# Mutating a nanobody against a Psychrobacter phenylalanine-tRNA ligase domain protein

The target was a phenylalanine-tRNA ligase class II N-terminal domain-containing protein from Psychrobacter.

Target sequence: MTNPAATNDLSALPTLSSELNELNEAQLTDFASAAEALILQVTDARTLQDLRVQLTGKKSPLTGWSKQMGKLDADDKKTYGGWLHEVRSRIQQALSDQQQQLEVAALNAKLEAESIDITLPARGGQKAICIP

Starting nanobody: QVQLQESGGGLVQAGGSLRLSCAASGSISSIDIYGWYRQAPGKQRELVAHSYDDGSTYYADSVKGRFTISRDNAKNTVYLQMNSLKPEDTAVYYCNALIEDYSGVVNEYWGQGTQVTVSS

Predicted starting complex, target first:
């Protein structure tokens, strides 16, 4: 590990049962909150992509729980479906928000580098492209 | 990379029927769960139906007996047959799916929505 500020520390996530029917709402809510906190700490695109795979990929806990939905009875499908949808929505929104922040930061850095590359003694005419 | 596109919405009289379709395209290795959601103006999006990969389904109480979800895995398409429509079914209907792409990432994808309007 060469850059602690850019690393993913998945040990901050609660260790929850792999069996969906053993989970409760508070446990899933805490998992989402811990995942959001991890996402907010990420400062580079490569690390964010790695975290996206770890949280939402084929082998993630969230995917494993989702694949168990079909075996639940109707009341549990409604209950756990709602809980998993909320957890997934929070994590995917946090990933999307953080991705956008990193993209804006990268674009601003590129626009600054292009402005510095202008050969004039002072910064003449604007070449900046502002993206919110 | 993956896109979901709904179709089949429109204006219908109360008591009528509509069939919504949603086609998934792009980098699709497998589709685990299809869903239909709806959002009426000023309301939160709500789950209407799920189709799971084991063939089982789920329906919200408000639509049981009136709506039927089905899937065609060969065409990567899910359907929602909506019968006995009521004005309270008026909403934008969204297709949703949990999809594994060719890179092995599993994500939830959403369509852009199709308007269903049920007049009294």
């Amino acid at each position: 590990m060469t850059n602690p500020a850019a690393t993913n520390d998945l040990s901050a996530l609660p260790t929850l049962s792999s069996e969906l029917n053993e989970l409760n709402e508070a446990q899933l809510t805490d998992f989402a909150s811990a995942a959001e906190a991890l996402i907010l700490q990420v400062t580079d695109a490569r690390t964010l992509q790695d975290l996206r795979v770890q949280l939402t990929g084929k082998k993630s806990p969230l995917t494993g729980w989702s694949k168990q939905m079909g075996k639940l009875d109707a009341d549990d499908k409604k209950t756990y479906g709602g809980w998993l949808h909320e957890v997934r929505s929070r994590i995917q929104q946090a990933l999307s928000d953080q991705q956008q922040q990193l993209e804006v930061a990268a674009l601003n850095a590129k626009l600054e580098a292009e402005s510095i590359d202008i050969t004039l003694p002072a910064r003449g005419g604007q070449k900046a492209i502002c993206i919110p | 990379q993956v896109q979901l596109q709904e179709s089949g919405g429109g204006l219908v009289q109360a008591g009528g029927s509509l069939r919504l379709s949603c086609a998934a395209s792009g980098s699709i290795s497998s589709i685990d769960i299809y869903g239909w959601y709806r959002q009426a103006p000023g309301k939160q999006r709500e789950l209407v139906a799920h189709s799971y990969d084991d063939g089982s389904t789920y329906y919200a109480d408000s639509v049981k007996g009136r709506f039927t979800i089905s899937r065609d895995n060969a065409k990567n398409t899910v359907y929602l047959q909506m019968n006995s429509l009521k004005p309270e079914d008026t909403a934008v209907y969204y297709c949703n799916a949990l999809i594994e792409d060719y890179s092995g990432v599993v994500n939830e994808y959403w369509g852009q929505g199709t308007q269903v309007t049920v007049s009294s």

The site was mostly helical and strongly basic. It included target R52, K67, K71, K77 and R88, smaller residues such as V53, T56, S66 and G70, and a loop carrying G57 and K58. All structures and binding effects here were computed, and experiments might show something different.

The starting nanobody could not be placed reliably on the target. Each mutant was built from, and compared with, the best design so far, the incumbent.

## Mutant 1: S56G, Y58F, G104Y

Combining S56G and Y58F in CDR2 with G104Y in CDR3 decreased predicted affinity. CDR2 shed hydroxyl groups and CDR3 gained a ring, but neither design had a dependable binding mode to explain the result.

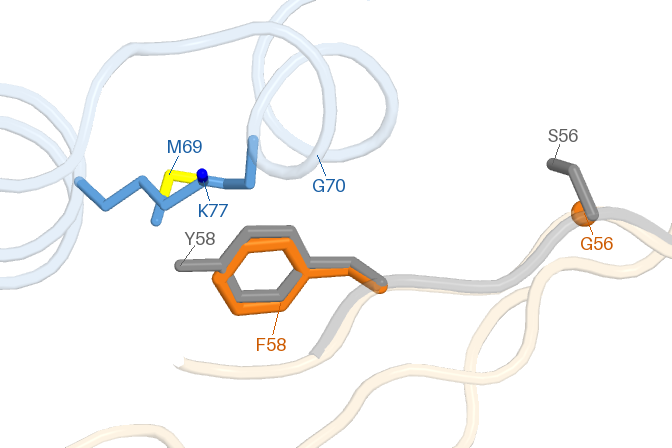
Y58F and S56G are overlaid near target M69, G70 and K77, with old side chains gray, new ones orange and target residues blue. In every panel, a dashed line is a polar contact in that particular model; a bond that most other predictions lack is treated as absent in the text.

## Mutant 2: D54N, Y58S, S103R, G104D

With D54N, Y58S, S103R and G104D, the nanobody was expected to be a weaker binder. Removing an acid from CDR2 and putting opposite charges side by side in CDR3 left its placement unresolved.

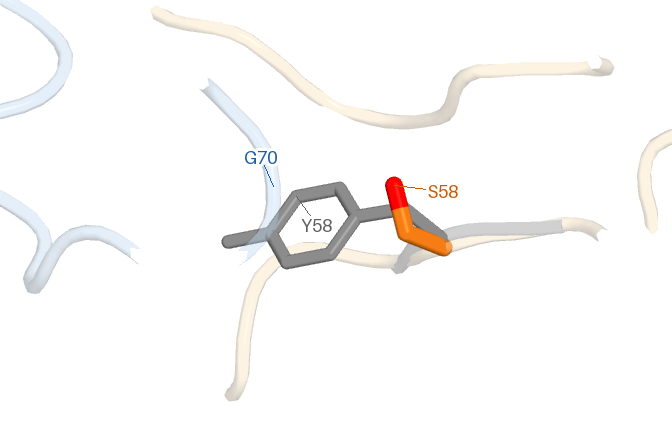
An overlay shows Y58S beside target G70.

## Mutant 3: Y52F, E100K

Y52F and E100K were predicted to destabilize the complex. An acid-to-lysine swap might suit a basic site poorly, but there were no trustworthy contacts to support that reading.

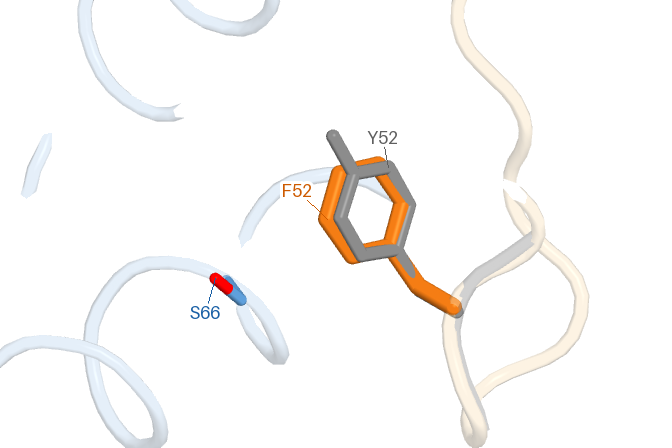
Y52F appears in overlay with target S66.

## Mutant 4: G104T, V106P

Predicted affinity fell with G104T and V106P, and the starting nanobody remained the incumbent. Both mutations restricted the CDR3 backbone, and proline removed an amide hydrogen, but the docking stayed too uncertain to interpret.

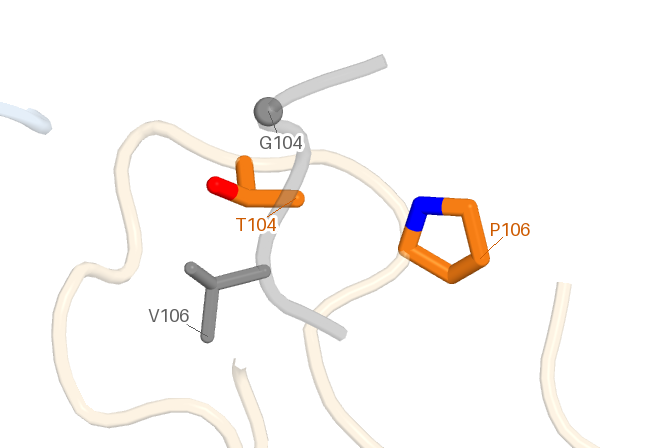
V106P and G104T are overlaid, with no target residue near enough to draw.

## Mutant 5: D32E, Y58D, G104K

D32E, Y58D and G104K were predicted to stabilize the complex greatly, and this mutant became the incumbent. A well-defined binding mode emerged. In CDR1, E32 lay against target K58 and K67 and formed a salt bridge with K67. Binder D58 rested on target G70, and binder K104 on target V53.

Glutamate's extra methylene may have helped the carboxylate reach its lysine, while the aliphatic stem of K104 plausibly suited valine. Since the mutations arrived together, none could be credited alone.

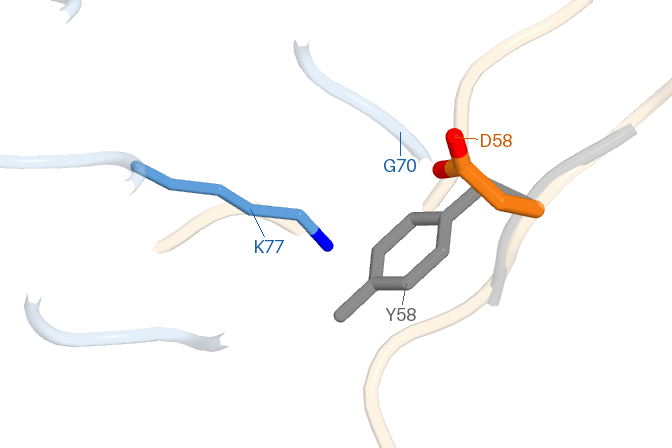
An overlay shows Y58D with target G70 and K77.

## Mutant 6: E32F, D58Y

E32F with D58Y lowered predicted affinity. Binder F32 lay against target T63 and K67, but gave up the K67 salt bridge and the K58 contact. Binder Y58 met target A74 and K77 instead of G70, and binder Y52 lost its packing against target K67. The new aromatic contacts apparently did not repay these losses.

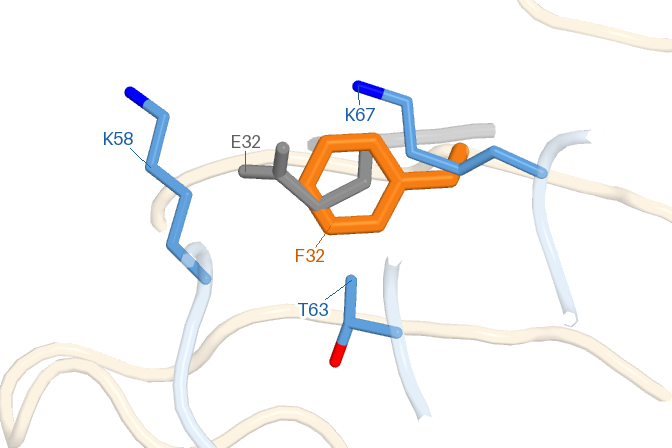
E32F is shown among target K58, T63 and K67.

## Mutant 7: S30T, V105I, V106K

The mutant carrying S30T, V105I and V106K was expected to be a much weaker binder, and its orientation became uncertain. In the incumbent, binder S30 only grazed target K58, while binder V105 leaned on target R52. Binder V106 sat against target G57 and made a main-chain hydrogen bond with the backbone of T56. A lysine so near target K58 may have disturbed that pairing, although it was not tested alone.

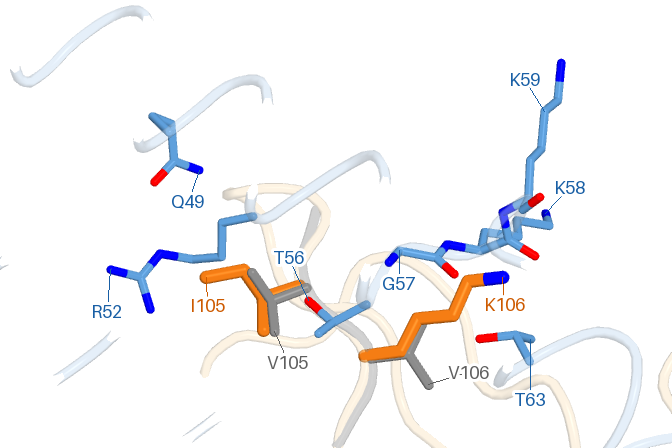
V106K and V105I are laid onto the earlier pose, near target R52, T56, G57 and K58.

## Mutant 8: Y52L, N107I

Predicted affinity increased sharply with Y52L and N107I, and both were carried forward. Binder L52 kept the contact with target K67 but lost tyrosine's hydrogen bond to the G70 backbone. Binder I107 merely brushed target Q92, to which asparagine had hydrogen-bonded, and the hydrogen bond from binder Q44 to target K78 also disappeared.

In exchange, salt bridges formed from binder E32 to target K58 and from binder E108 to target R88. The nanobody may have settled into a position that paired its acids better, so the apparent benefit lay away from the mutated residues.

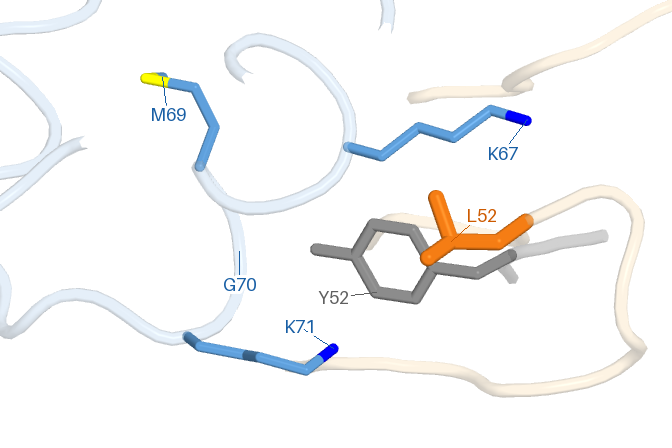
Y52L is shown with target K67, M69, G70 and K71.

## Mutant 9: S30Y, D53E, S103Y

Together, S30Y, D53E and S103Y were predicted to destabilize the complex. Binder Y30 still only skimmed target K58, and binder E53 preserved aspartate's salt bridge with target K67. At binder position 103, a backbone hydrogen bond to target Q49 gave way to glancing contacts with Q49 and V53. Binder E100 also lost its packing against target K58. The tyrosines seemed to add bulk without useful contact.

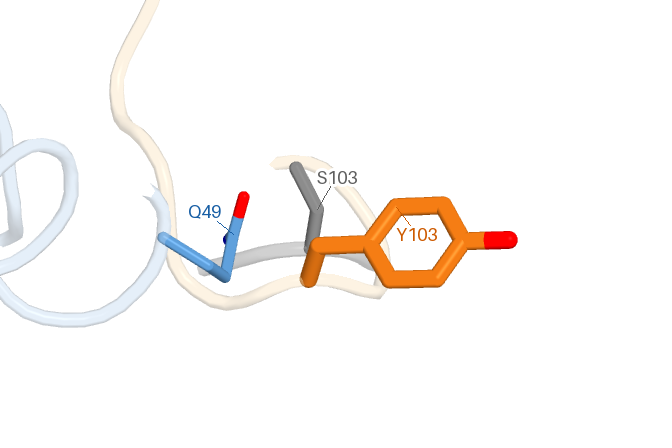
S103Y appears beside target Q49.

## Mutant 10: D58S, K104L

D58S and K104L gave what was expected to be a weaker binder. Binder L104 contacted target V53 as lysine had, gaining no new partner. Binder S58 stayed on target G70 but lost both the packing and the salt bridge with K71, the most visible candidate for the decline.

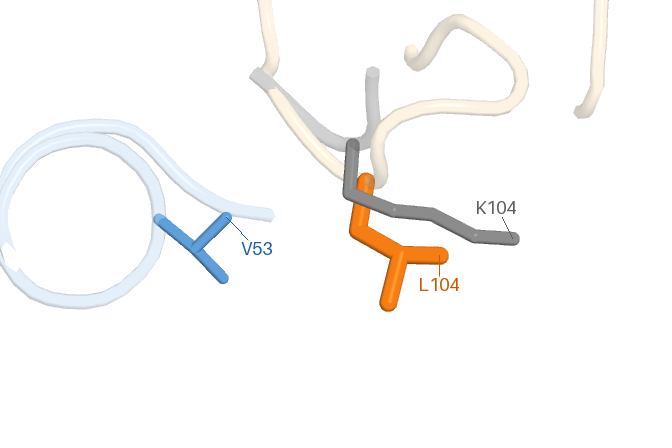
K104L is shown next to target V53.

## Mutant 11: D58G, E108R

With D58G and E108R, predicted affinity dropped steeply. Neither new residue kept a persistent hold on the target, so the salt bridges to target K71 and R88 vanished. The bridge from binder E32 to target K58 went too, and a new contact between binder H50 and target G70 did not compensate. Glycine offered no side chain to pack, and arginine was probably repelled by target R88.

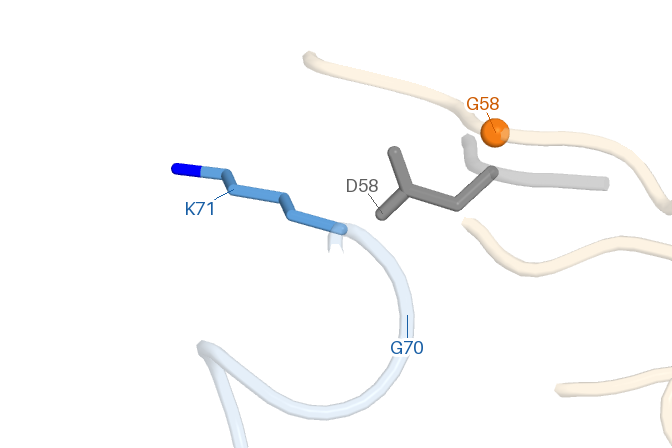
D58G appears with target G70 and K71.

## Mutant 12: E32N, I33F

E32N and I33F were predicted to destabilize the complex severely, leaving no reliable binding mode. Binder E32 had bridged target K58 and K67, which a shorter, neutral asparagine could not do. Binder I33 had fitted against target S66 and K67, where phenylalanine may have been too large. Either mutation could have been responsible.

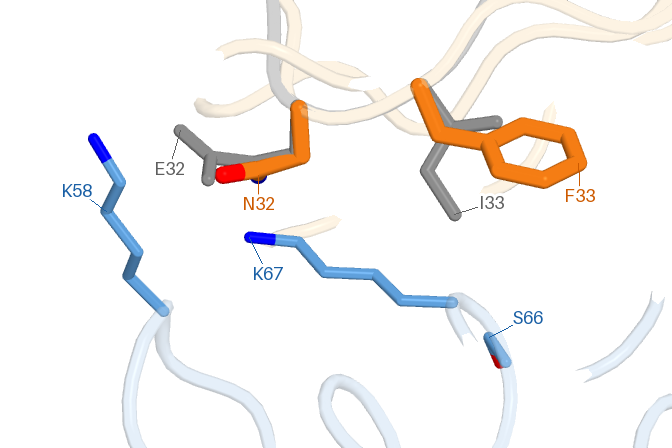
E32N and I33F are shown with target K58, S66 and K67.

## Mutant 13: S30A, I33A, D53E, D58Y

The combination of S30A, I33A, D53E and D58Y was expected to be a stronger binder, and it replaced mutant 8 as the incumbent. Neither alanine made lasting contact, and binder E53 retained the salt bridge with target K67. Binder Y58 covered target G70 and K71, though without aspartate's salt bridge.

The gains appeared at binder H50, which now nestled against target K67 and G70 and hydrogen-bonded to the G70 backbone. Trimming binder I33 may have let that helix approach more closely. D53E and D58Y had each appeared in a losing mutant, a reminder that a combination's outcome need not apply to every member.

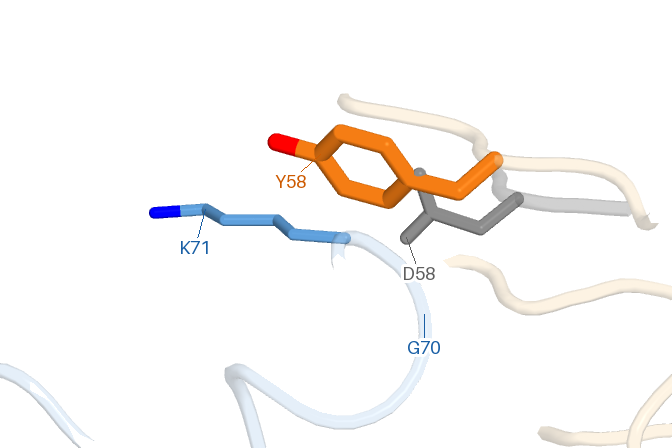
D58Y is shown beside target G70 and K71.

## Mutant 14: L52Y, Y58K

L52Y and Y58K caused a large decrease in predicted affinity, and the docking became ambiguous. Binder L52 had contacted target K67, and binder Y58 target G70 and K71. A lysine facing K71 was plausibly repelled. Tyrosine at binder position 52 had allowed a defined complex earlier, but may have fitted this interface less well.

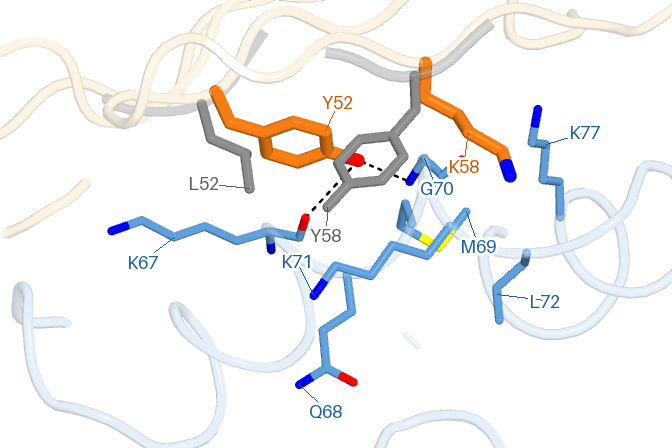
Y58K and L52Y appear near target residues including K67, G70, K71 and K77.

## Mutant 15: E32S, L52I, Y58W, L98R

Introducing E32S, L52I, Y58W and L98R was predicted to destabilize the complex greatly, and no clear placement survived. Serine removed the charge that had paired with target K58 and K67. Binder L98 had rested on target S66, so arginine there probably brought positive charge near the same lysines. The effects of reshaping binder positions 52 and 58 could not be separated from these.

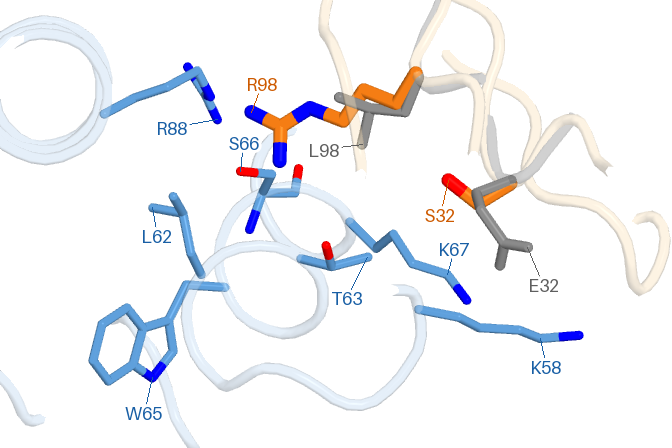
L98R and E32S are laid onto the earlier pose, near target K58, S66, K67 and R88.

## Mutant 16: E32A, Y58F, E100D

E32A, Y58F and E100D produced what was expected to be a far weaker binder, without a dependable orientation. Phenylalanine kept the ring that had covered target G70 and K71, and binder E100 had only lightly touched target K58. Losing the binder E32 salt bridges was therefore the likeliest cause, though not an isolated one.

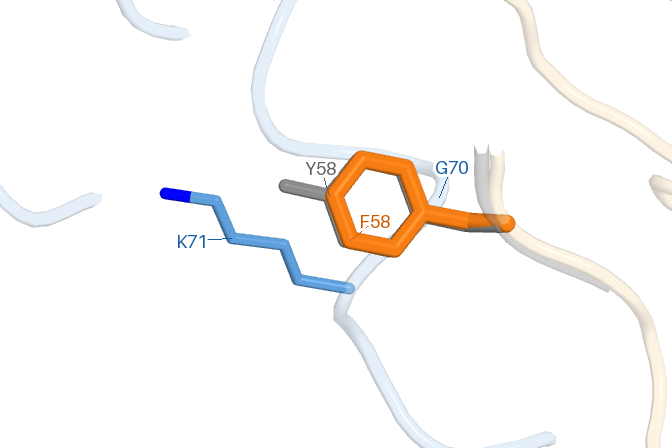
Y58F is laid onto the earlier pose beside target G70 and K71.

## The final design and what the target favored

Mutant 13 was the best design overall, with predicted affinity far above that of the start. It carried S30A, D32E, I33A, Y52L, D53E, G104K and N107I, with position 58 back at tyrosine.

Final nanobody: QVQLQESGGGLVQAGGSLRLSCAASGSISAIEAYGWYRQAPGKQRELVAHSLEDGSTYYADSVKGRFTISRDNAKNTVYLQMNSLKPEDTAVYYCNALIEDYSKVVIEYWGQGTQVTVSS

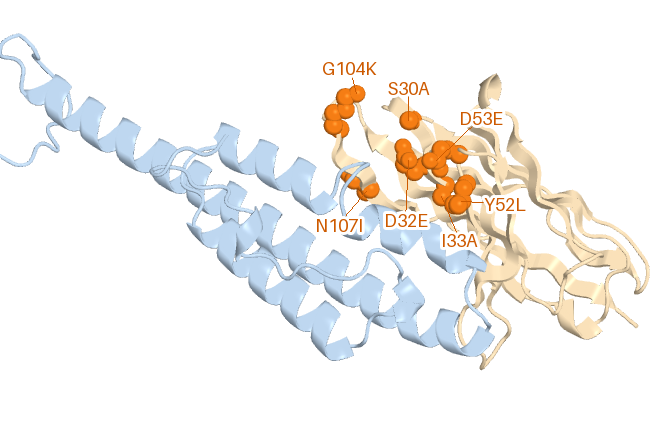
The final complex is shown with the target pale blue, the binder pale orange and side chains that differ from the start as orange spheres.

Above all, the predictions favored acids facing the target's basic residues: binder E32 between target K58 and K67, binder E53 on target K67, and binder E108 on target R88. Every mutant that replaced E32 fared worse, although each carried other mutations.

Around those salt bridges, the preferred design packed binder H50, L52 and L98 along the target helix at S66, K67 and G70, with framework L47 against target M69 and K77. Binder position 58 accommodated aspartate or tyrosine, both able to reach target G70 and K71, while alanine sufficed at binder positions 30 and 33. In CDR3, K104 and V105 offered aliphatic surface to target V53 and R52, and binder V106 paired its backbone with target T56.

Judging from combined mutations, the predictions argued against removing the acids at binder positions 32 and 108, adding aromatic bulk at 30, 33 or 103, and placing positive charge at 58, 98, 106 or 108.